Scientist: The surface this binder covers mixes greasy loops, exposed aromatic rings and charged patches. It belongs to a transglutaminase-like cysteine peptidase from Larsenimonas, and the chain shown may be just one domain of it. These are the two starting sequences.

Target: MKRSSGWLVGVLLLASPVLHADIRLTYWDNVTHEAVTTTDAALIARARALPIKARLMLINRVVNQAARQMPDKVDEWRGLDALIKAGEGDCEDFALAKYQLLRRSGVEDRHLRLLAAKDQWSPTYHMVLRYQDGTLPSPLILDNLTLMMLPMSRRDDLDPLYSFNATTAERWKNGKAQTIPLSTGIRLDGTLLAERAARLMTY

Starting binder, 83 residues: MDYRIKVHPLSGADDRDDHLYRVAVLQNDGRVVRFIIAYDGNNIEFSLSGFRRALASDSDSRAKEIFRRIAREIRRYLRRRRR

The two are predicted to dock like this:
């Protein structure tokens, strides 16, 4: 059923959530051994009911399976809707999609950072989502390359360059982070960190 | 379909029980699909179910074939590293 009735019947209902149609994610369920399709709303509700580590694991597992890897894709960084609509994305698209879902599930911005890191297998950089709430001996990494949540201390394949969330940024040198303002004018692959951070607040 | 598989250990893979590897599957059309997997010499099943969709288009049997090849490449790598 299309939403065409809203304008034609003077219905406030057609300014409704239907104009923000559910995003459908398909993933493989290891317990039931079948493909499962969920909506972003249902996934967010399920994630909100879980303790933090299980929540992170759920989001990483579902998002990583919901689209194919497209290395070297040259596209604007557009988040969950674009990732699912295209059916494919690069590391940045997966990281942003996970950030968006976790924020909607109640995870605070200050506990999340997108981390851009140099590695020897990527032509430019690899981007992952980092979680740290101050209680972990090492931040946890959500990466489109694996369903596992590895601690950052196990990711010596990554040489961090920059990390950021909606409010703060870090510059990395010799494995050490220094907090910097988002307004610092630093560019990552030609785009200001401030512009990238602003896109975190869209979905 | 022709493909090539390359494996590289993550830190401590040779010296730790939780044997982690970066894997690249290079396809005929030039596309490269990348994974990080756990393999302890006997079982990579935990990783297999997660990568079926990422490997695209094909059946469960093709995904299992590719992961058997990955296991062989890891075993070959480990043999070359013995001292």
């Amino acid at each position: 059923m299309k939403r065409s009735s809203g304008w034609l019947v003077g219905v406030l209902l057609l300014a409704s959530p239907v104009l923000h149609a559910d995003i459908r994610l398909t993933y493989w369920d290891n317990v039931t051994h079948e493909a499962v399709t969920t909506t972003d709303a249902a996934l967010i509700a399920r994630a909100r009911a879980l303790p933090i580590k299980a929540r992170l694991m759920l989001i990483n597992r579902v998002v990583n399976q919901a689209a194919r890897q497209m290395p070297d894709k040259v596209d604007e960084w557009r988040g969950l809707d674009a990732l699912i609509k295209a059916g494919e994305g690069d590391c940045e698209d997966f990281a942003l999609a996970k950030y968006q879902l976790l924020r909607r599930s109640g995870v605070e911005d200050r506990h999340l950072r997108l981390l851009a890191a140099k590695d020897q297998w990527s032509p430019t950089y690899h981007m992952v989502l980092r979680y740290q709430d101050g209680t972990l001996p090492s931040p946890l990494i959500l990466d489109n390359l694996t369903l596992m949540m590895l601690p950052m201390s196990r990711r010596d394949d990554l040489d961090p360059l920059y990390s950021f969330n909606a409010t703060t940024a870090e510059r990395w040198k010799n494995g050490k982070a220094q907090t910097i303002p988002l307004s610092t004018g630093i560019r990552l692959d030609g785009t200001l960190l401030a512009e990238r951070a602003a896109r975190l607040m869209t979905y | 379909m022709d493909y090539r598989i390359k494996v590289h250990p993550l830190s401590g893979a040779d010296d730790r029980d939780d044997h982690l590897y970066r894997v690249a599957v290079l396809q005929n059309d030039g596309r490269v699909v990348r994974f990080i997997i756990a393999y302890d010499g006997n079982n990579i099943e935990f990783s297999l179910s997660g990568f079926r969709r990422a490997l695209a288009s094909d059946s469960d049997s093709r995904a299992k074939e590719i992961f058997r090849r990955i296991a062989r490449e890891i075993r070959r790598y480990l043999r070359r590293r013995r001292r």

Which parts meet?

Colleague: Structures and binding effects alike are computed here; they are plausible, but nothing has been measured. In the model, the binder's second and third strands lie against the target's 143-150 loop. L20 packs on the target's M148 and L150, and I36 pairs backbone to backbone with its L145. R22 forms salt bridges with the target's D119 and D157, while D18 forms one with its R154. The first helix of the binder reaches the target's W28, N30 and the stretch from N64 to Q69.

Scientist: The first variant carries L10A, D18N and L20Q. L10 packs on the target's D157. What happens?

Colleague: Predicted affinity decreases greatly, so the start remains the running best. The model no longer settles on a binding pose, and the contacts of all three residues become unreliable. Two greasy side chains are trimmed or made polar and one charge is removed, which probably weakens the fit, though the three effects can't be separated.

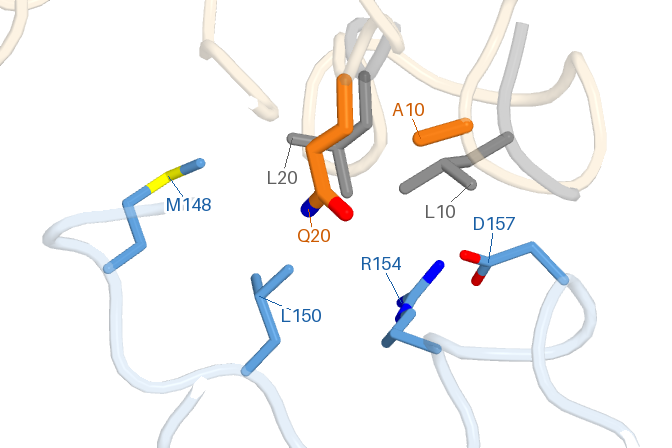
Close-up of L20Q and L10A, with the old side chains in gray, the new ones in orange and the target's M148, L150, R154 and D157 in blue. Each close-up shows one of several predicted models, with close polar atoms joined by dashes; the text follows the consensus of the predictions, so the two can differ.

Scientist: Next, from the same start, come H8I, R22E and R34T. H8 packs on the target's W121, and R34 packs on its L145.

Colleague: This variant is predicted to bind far worse, and the running best stays. Again there is no dependable pose. R22E is the likeliest problem: it puts a negative charge where the arginine had faced two acids, D119 and D157. Still, the other two substitutions could contribute.

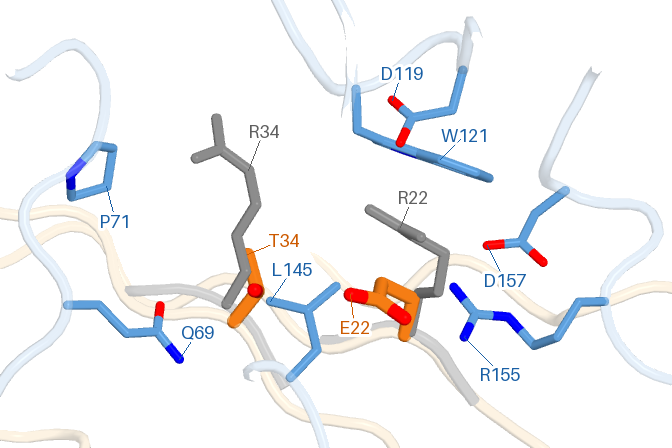
Close-up of R22E and R34T laid onto the earlier design's pose, with the target's Q69, P71, D119, W121, L145, R155 and D157.

Scientist: What about L20V with F46Y? F46 sits on the first helix without a steady target contact.

Colleague: Predicted binding is essentially unchanged, and the start is kept. V20 only grazes the target's M148, L150 and R154, and Y46 brushes its L147. S49 loses its hydrogen bond to the target's N30, and F51 loses its packing on L145 and T146. Valine is smaller than leucine but still greasy, which may be why the change is tolerated.

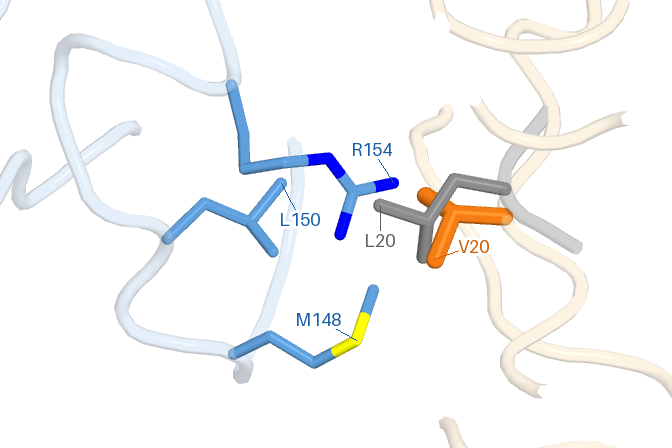
Close-up of L20V, with the target's M148, L150 and R154.

Scientist: Then V33N, F35M and R52P, three positions that touch the target only lightly?

Colleague: There is no real change in predicted affinity, so the start still leads. The pose shifts, however. N33 and M35 keep the same light contacts with the target's Q69 and L145, while P52 moves from W28 to graze Q65, A67 and R68. As none of the three had a firm contact to lose, a small effect seems reasonable.

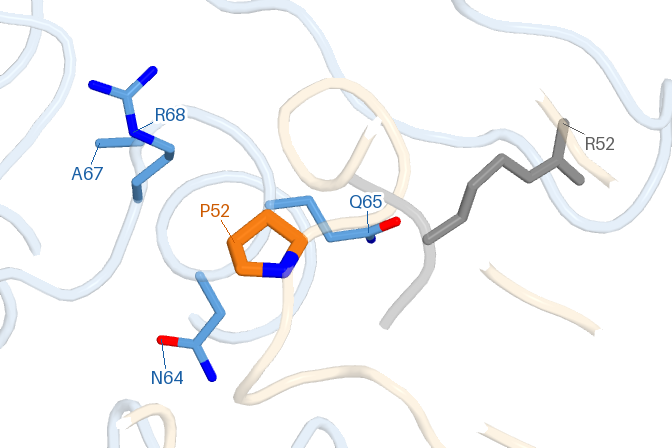
Close-up of R52P, with the old binder laid onto the new pose and the target's N64, Q65, A67 and R68.

Scientist: Now R16L and I36M. R16 sits near the target's R154, like charge beside like charge.

Colleague: Predicted binding is reduced, and the pair is dropped. L16 has no steady contact. M36 keeps its backbone pairing with the target's L145 and its packing on L145, T146 and R155, but loses the backbone hydrogen bond to T146. Elsewhere, R22 no longer packs on D157, nor F51 on L145. Methionine is more flexible than isoleucine and may hold the strand less firmly, but this pair alone can't show that.

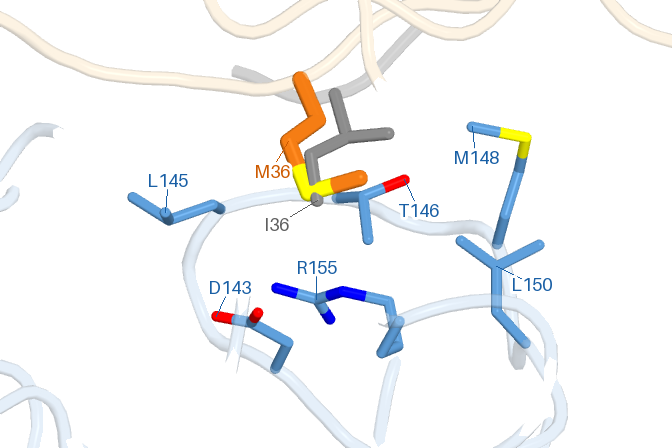
Close-up of I36M, with the target's D143, L145, T146, M148, L150 and R155.

Scientist: And L10T, R16D and S57T together?

Colleague: Predicted affinity falls sharply, and the start stays in place. T10 gives up its packing on the target's D157 for a faint touch on D156. Neither D16 nor T57 makes a steady contact, and F51 loses L145 and T146. Threonine is smaller and more polar than leucine, so position 10 is a plausible weak point, though not an isolated one.

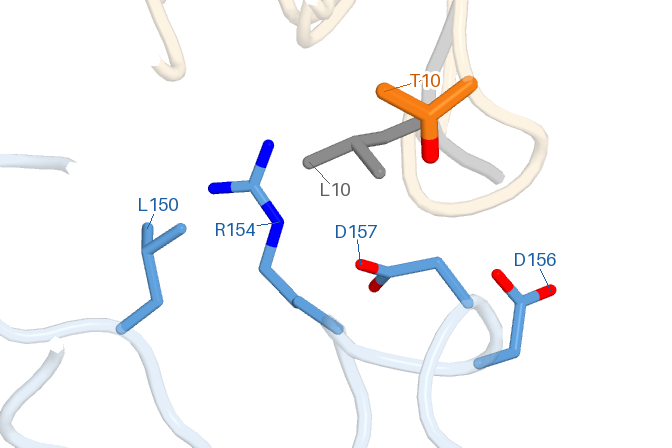
Close-up of L10T, with the target's L150, R154, D156 and D157.

Scientist: Next are R22W, I36Y and I37M, all on the central strands.

Colleague: This variant is predicted to bind much worse, so nothing carries over. The model loses confidence in the pose, and the contacts at all three positions go with it. Tryptophan can't replace the arginine's positive charge beside the target's D119 and D157, which probably hurts; bulky Y36 may add to the damage.

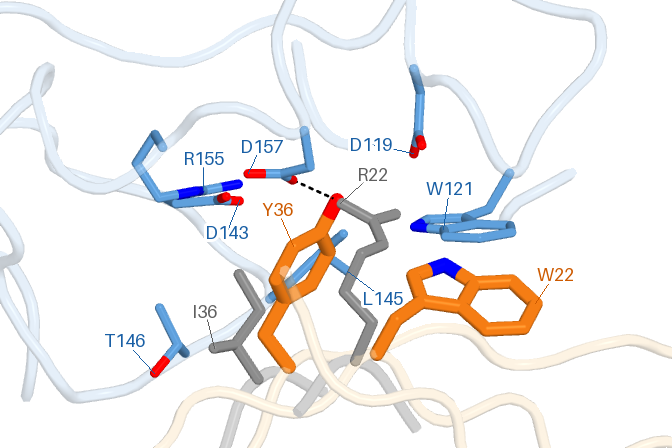
Close-up of I36Y and R22W, with the target's D119, W121, D143, L145, T146, R155 and D157.

Scientist: How do R16K, R34Q and F46Y do?

Colleague: Predicted binding is about the same, and the running best doesn't move. Q34 keeps both its backbone hydrogen bond to the target's Q69 and its packing on L145. K16 has no steady contact, and Y46 only brushes N30. S11 loses a hydrogen bond to D156, and R22 its packing on D157. Because the hydrogen bond at 34 comes from the binder's backbone, it doesn't depend directly on arginine's side chain.

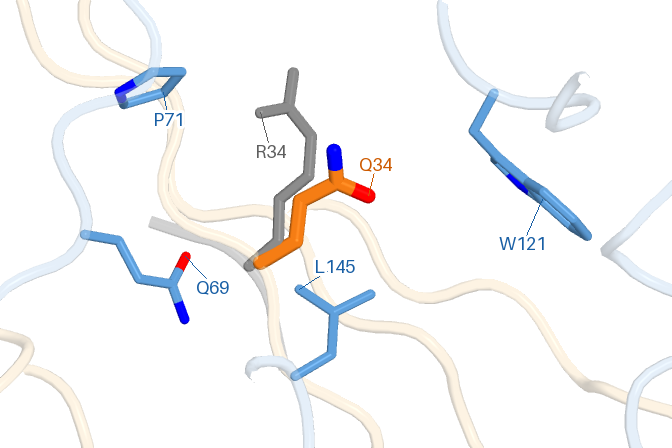
Close-up of R34Q, with the target's Q69, P71, W121 and L145.

Scientist: R16L returns, this time with R52I. Any difference?

Colleague: None worth noting: predicted affinity holds level, and the start is kept. L16 and I52 both lack steady contacts, though S49 now packs on the target's W28. Removing R16's like charge near R154 brings no visible benefit. Since R16L is tolerated here, I36M becomes the likelier cause of the earlier loss.

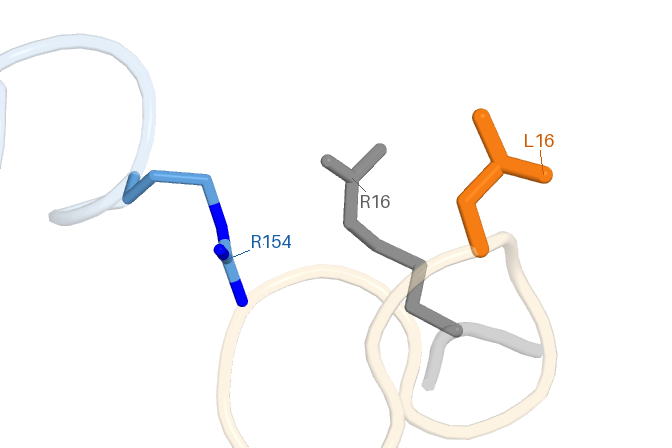
Close-up of R16L, with the target's R154.

Scientist: L10M and R53G next. R53 lightly touches the target's T26, Q65, A66 and R68.

Colleague: The variant is predicted to bind about as well as the start, which remains the running best. M10 still packs on the target's D157, while G53 keeps only a faint touch on R68. S49 gains packing on W28, and L20 loses M148. Methionine is close to leucine in size and greasiness, so it probably fills the same space.

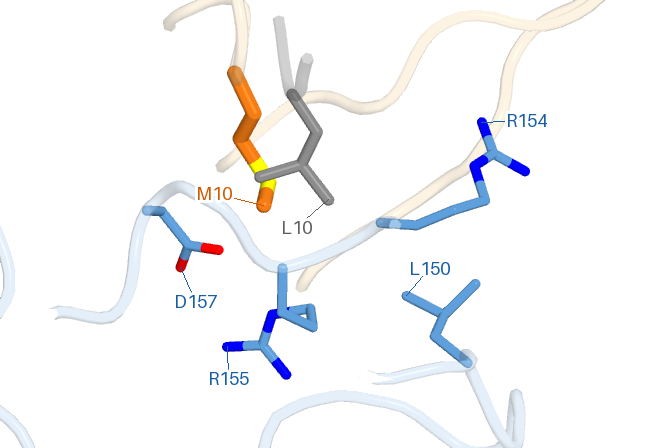
Close-up of L10M, with the target's L150, R154, R155 and D157.

Scientist: What if D18E is combined with S49G?

Colleague: Predicted binding is unchanged within the doubt, so the start stays. E18 loses the salt bridge with the target's R154 despite keeping the charge. G49 loses the hydrogen bond to N30 and just grazes W28 and Q65. The contacts alone would suggest a loss, so they don't explain this result.

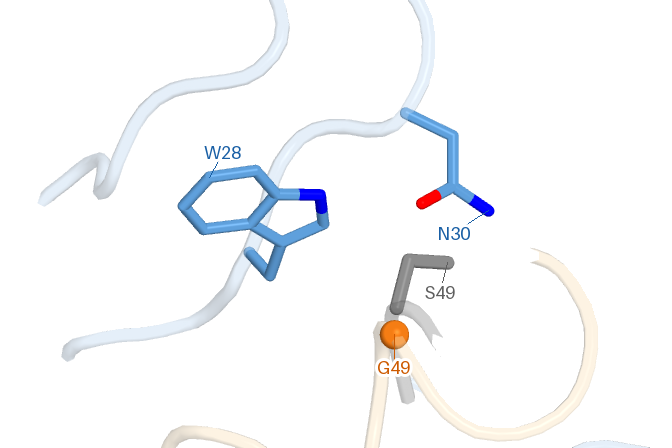
Close-up of S49G, with the target's W28 and N30.

Scientist: S49E and A54N come next. A54 has no steady target contact.

Colleague: Predicted binding is improved, and both substitutions are carried forward in a new running best. N54 packs on the target's R68 and Q69, and its side chain hydrogen-bonds to the backbone of Q69. E49 trades the N30 hydrogen bond for packing on W28, and R53 now packs on R68. Asparagine offers a polar group that alanine lacks, which probably helps, but E49's share is unknown.

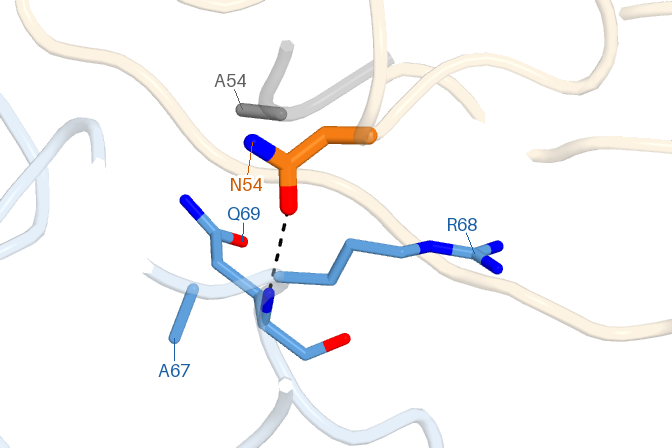
Close-up of A54N, with the target's A67, R68 and Q69.

Scientist: On that new background, D18I, R31D and E45L. R31 forms a salt bridge with the target's E88, hydrogen-bonds to the backbone of Q69 and packs on P71, with R68 nearby.

Colleague: Predicted affinity decreases, and the running best is retained. D31 loses all of those contacts. I18 grazes R154 much as D18 did in this background, and L45 touches nothing steadily. Reversing the charge at 31 removes the attraction to E88, a likely but unisolated cause.

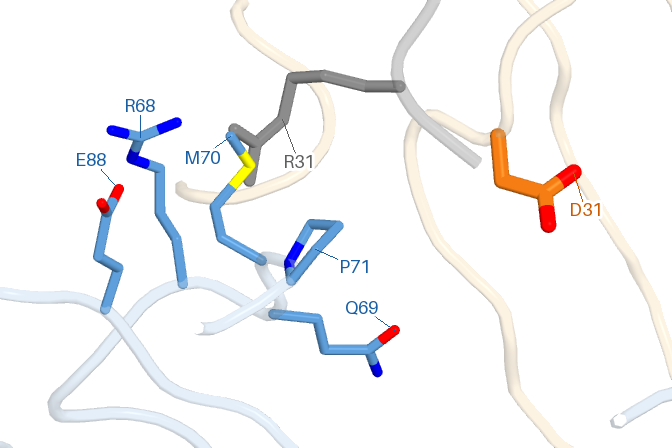
Close-up of R31D, with the target's R68, Q69, M70, P71 and E88.

Scientist: Then R34K, F51Y and R52A. F51 now packs on the target's T146 and L147.

Colleague: It is predicted to bind worse, so none of the three is kept. Yet Y51 holds that packing and adds side-chain hydrogen bonds to the backbone of L145, T146 and L147. K34 keeps its backbone bond to Q69, A52 loses a light touch on W28, and N54 no longer packs on R68. The contacts don't clearly account for the drop.

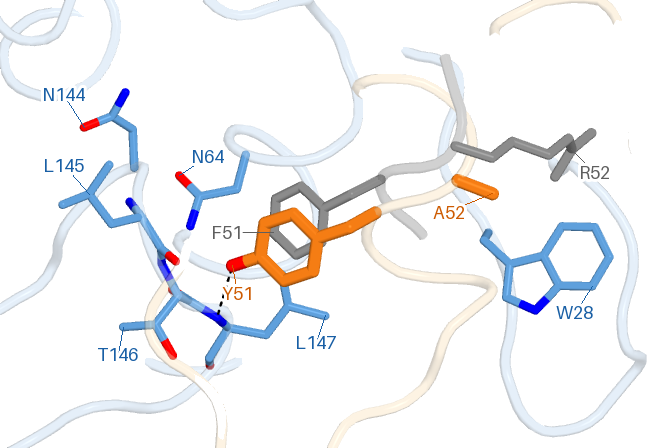
Close-up of F51Y and R52A, with the target's W28, N64, N144, L145, T146 and L147.

Scientist: F51Y appears again, now with H8R and F35I.

Colleague: This time predicted affinity increases, and all three substitutions join the running best. Y51 packs on the target's T146 and L147, hydrogen-bonds to T146 and also bonds to the backbone of L147. I35 lightly touches Q69 and L145. R8 loses H8's packing on W121, and L20 loses R154. Tyrosine keeps the aromatic ring and adds a hydroxyl, a plausible benefit, though its partners may matter too.

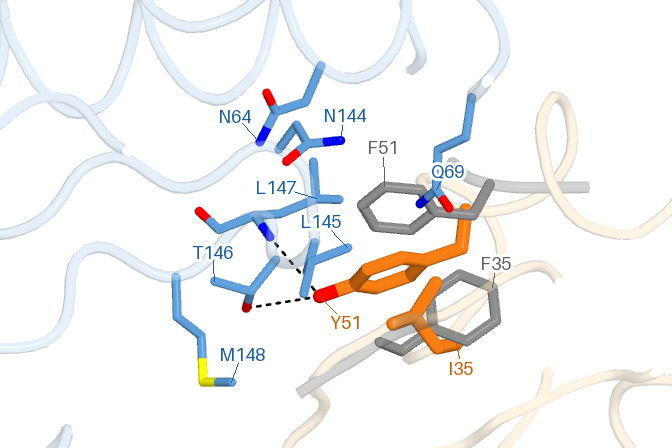
Close-up of F51Y and F35I, with the target's N64, Q69, N144, L145, T146, L147 and M148.

Scientist: And G50T, Y51L and R53L on top of that? R53 now hydrogen-bonds to the backbone of the target's Q65 and packs on A66, A67 and R68.

Colleague: Predicted binding is reduced, and the running best stands. L51 loses every steady contact. L53 still packs on Q65, A67 and R68 but lacks the hydrogen bond, and T50 only grazes Q65. Leucine has neither tyrosine's ring nor its hydroxyl, so Y51L probably contributes to the loss.

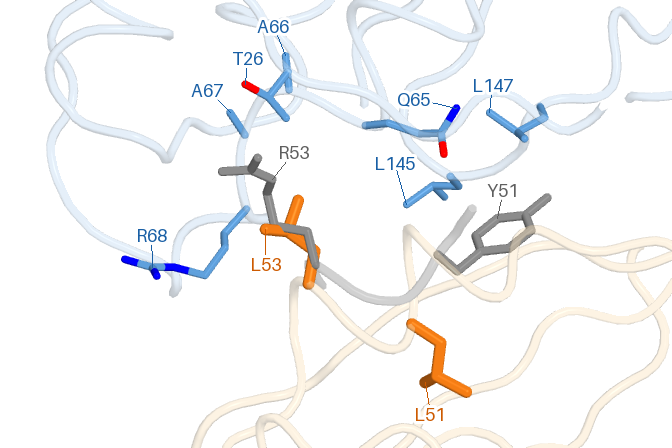
Close-up of R53L and Y51L, with the target's T26, Q65, A66, A67, R68, L145 and L147.

Scientist: So which design finishes as the overall best?

Colleague: The one carrying H8R, F35I, S49E, F51Y and A54N, which is predicted to bind far better than the start.

Final binder: MDYRIKVRPLSGADDRDDHLYRVAVLQNDGRVVRIIIAYDGNNIEFSLEGYRRNLASDSDSRAKEIFRRIAREIRRYLRRRRR

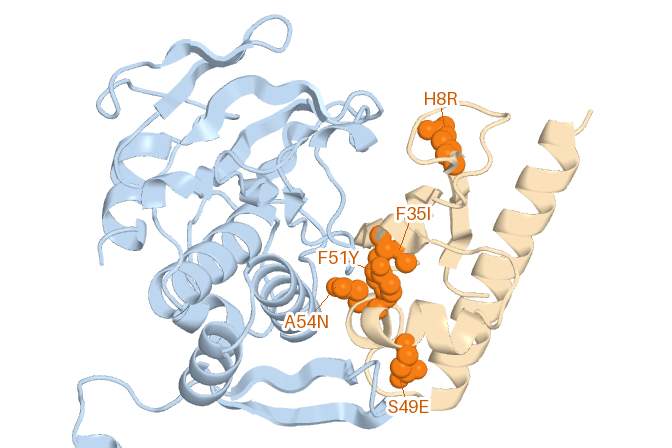
The whole final complex, with the target in pale blue, the binder in pale orange and the side chains that differ from the start as orange spheres.

Scientist: What does this target want from a binder, then?

Colleague: The predictions favor a greasy side chain at 10 and 20, facing the target's D157 and its M148 and L150. Methionine at 10 and valine at 20 are tolerated, while the variants with smaller or polar replacements there do far worse, always alongside other changes. They also favor isoleucine at 36 against L145 and T146, and arginine at 22 near D119 and D157.

On the helix, tyrosine at 51 suits T146 and L147, asparagine at 54 suits the backbone of Q69, and glutamate at 49 can pack on W28. Their separate contributions remain unproven, and Y51 also appears in a variant that does worse. Arginine at 53 makes good contacts in the final model, though glycine there costs little in the starting background.

Positions 16 and 46 seem forgiving, except that R16D occurs in a poor combination. What to avoid, on these predictions, is an acid or tryptophan at 22, polar or shortened side chains at 10, and probably an acid at 31. Contact lists are only a guide: D18E loses a salt bridge without a predicted penalty.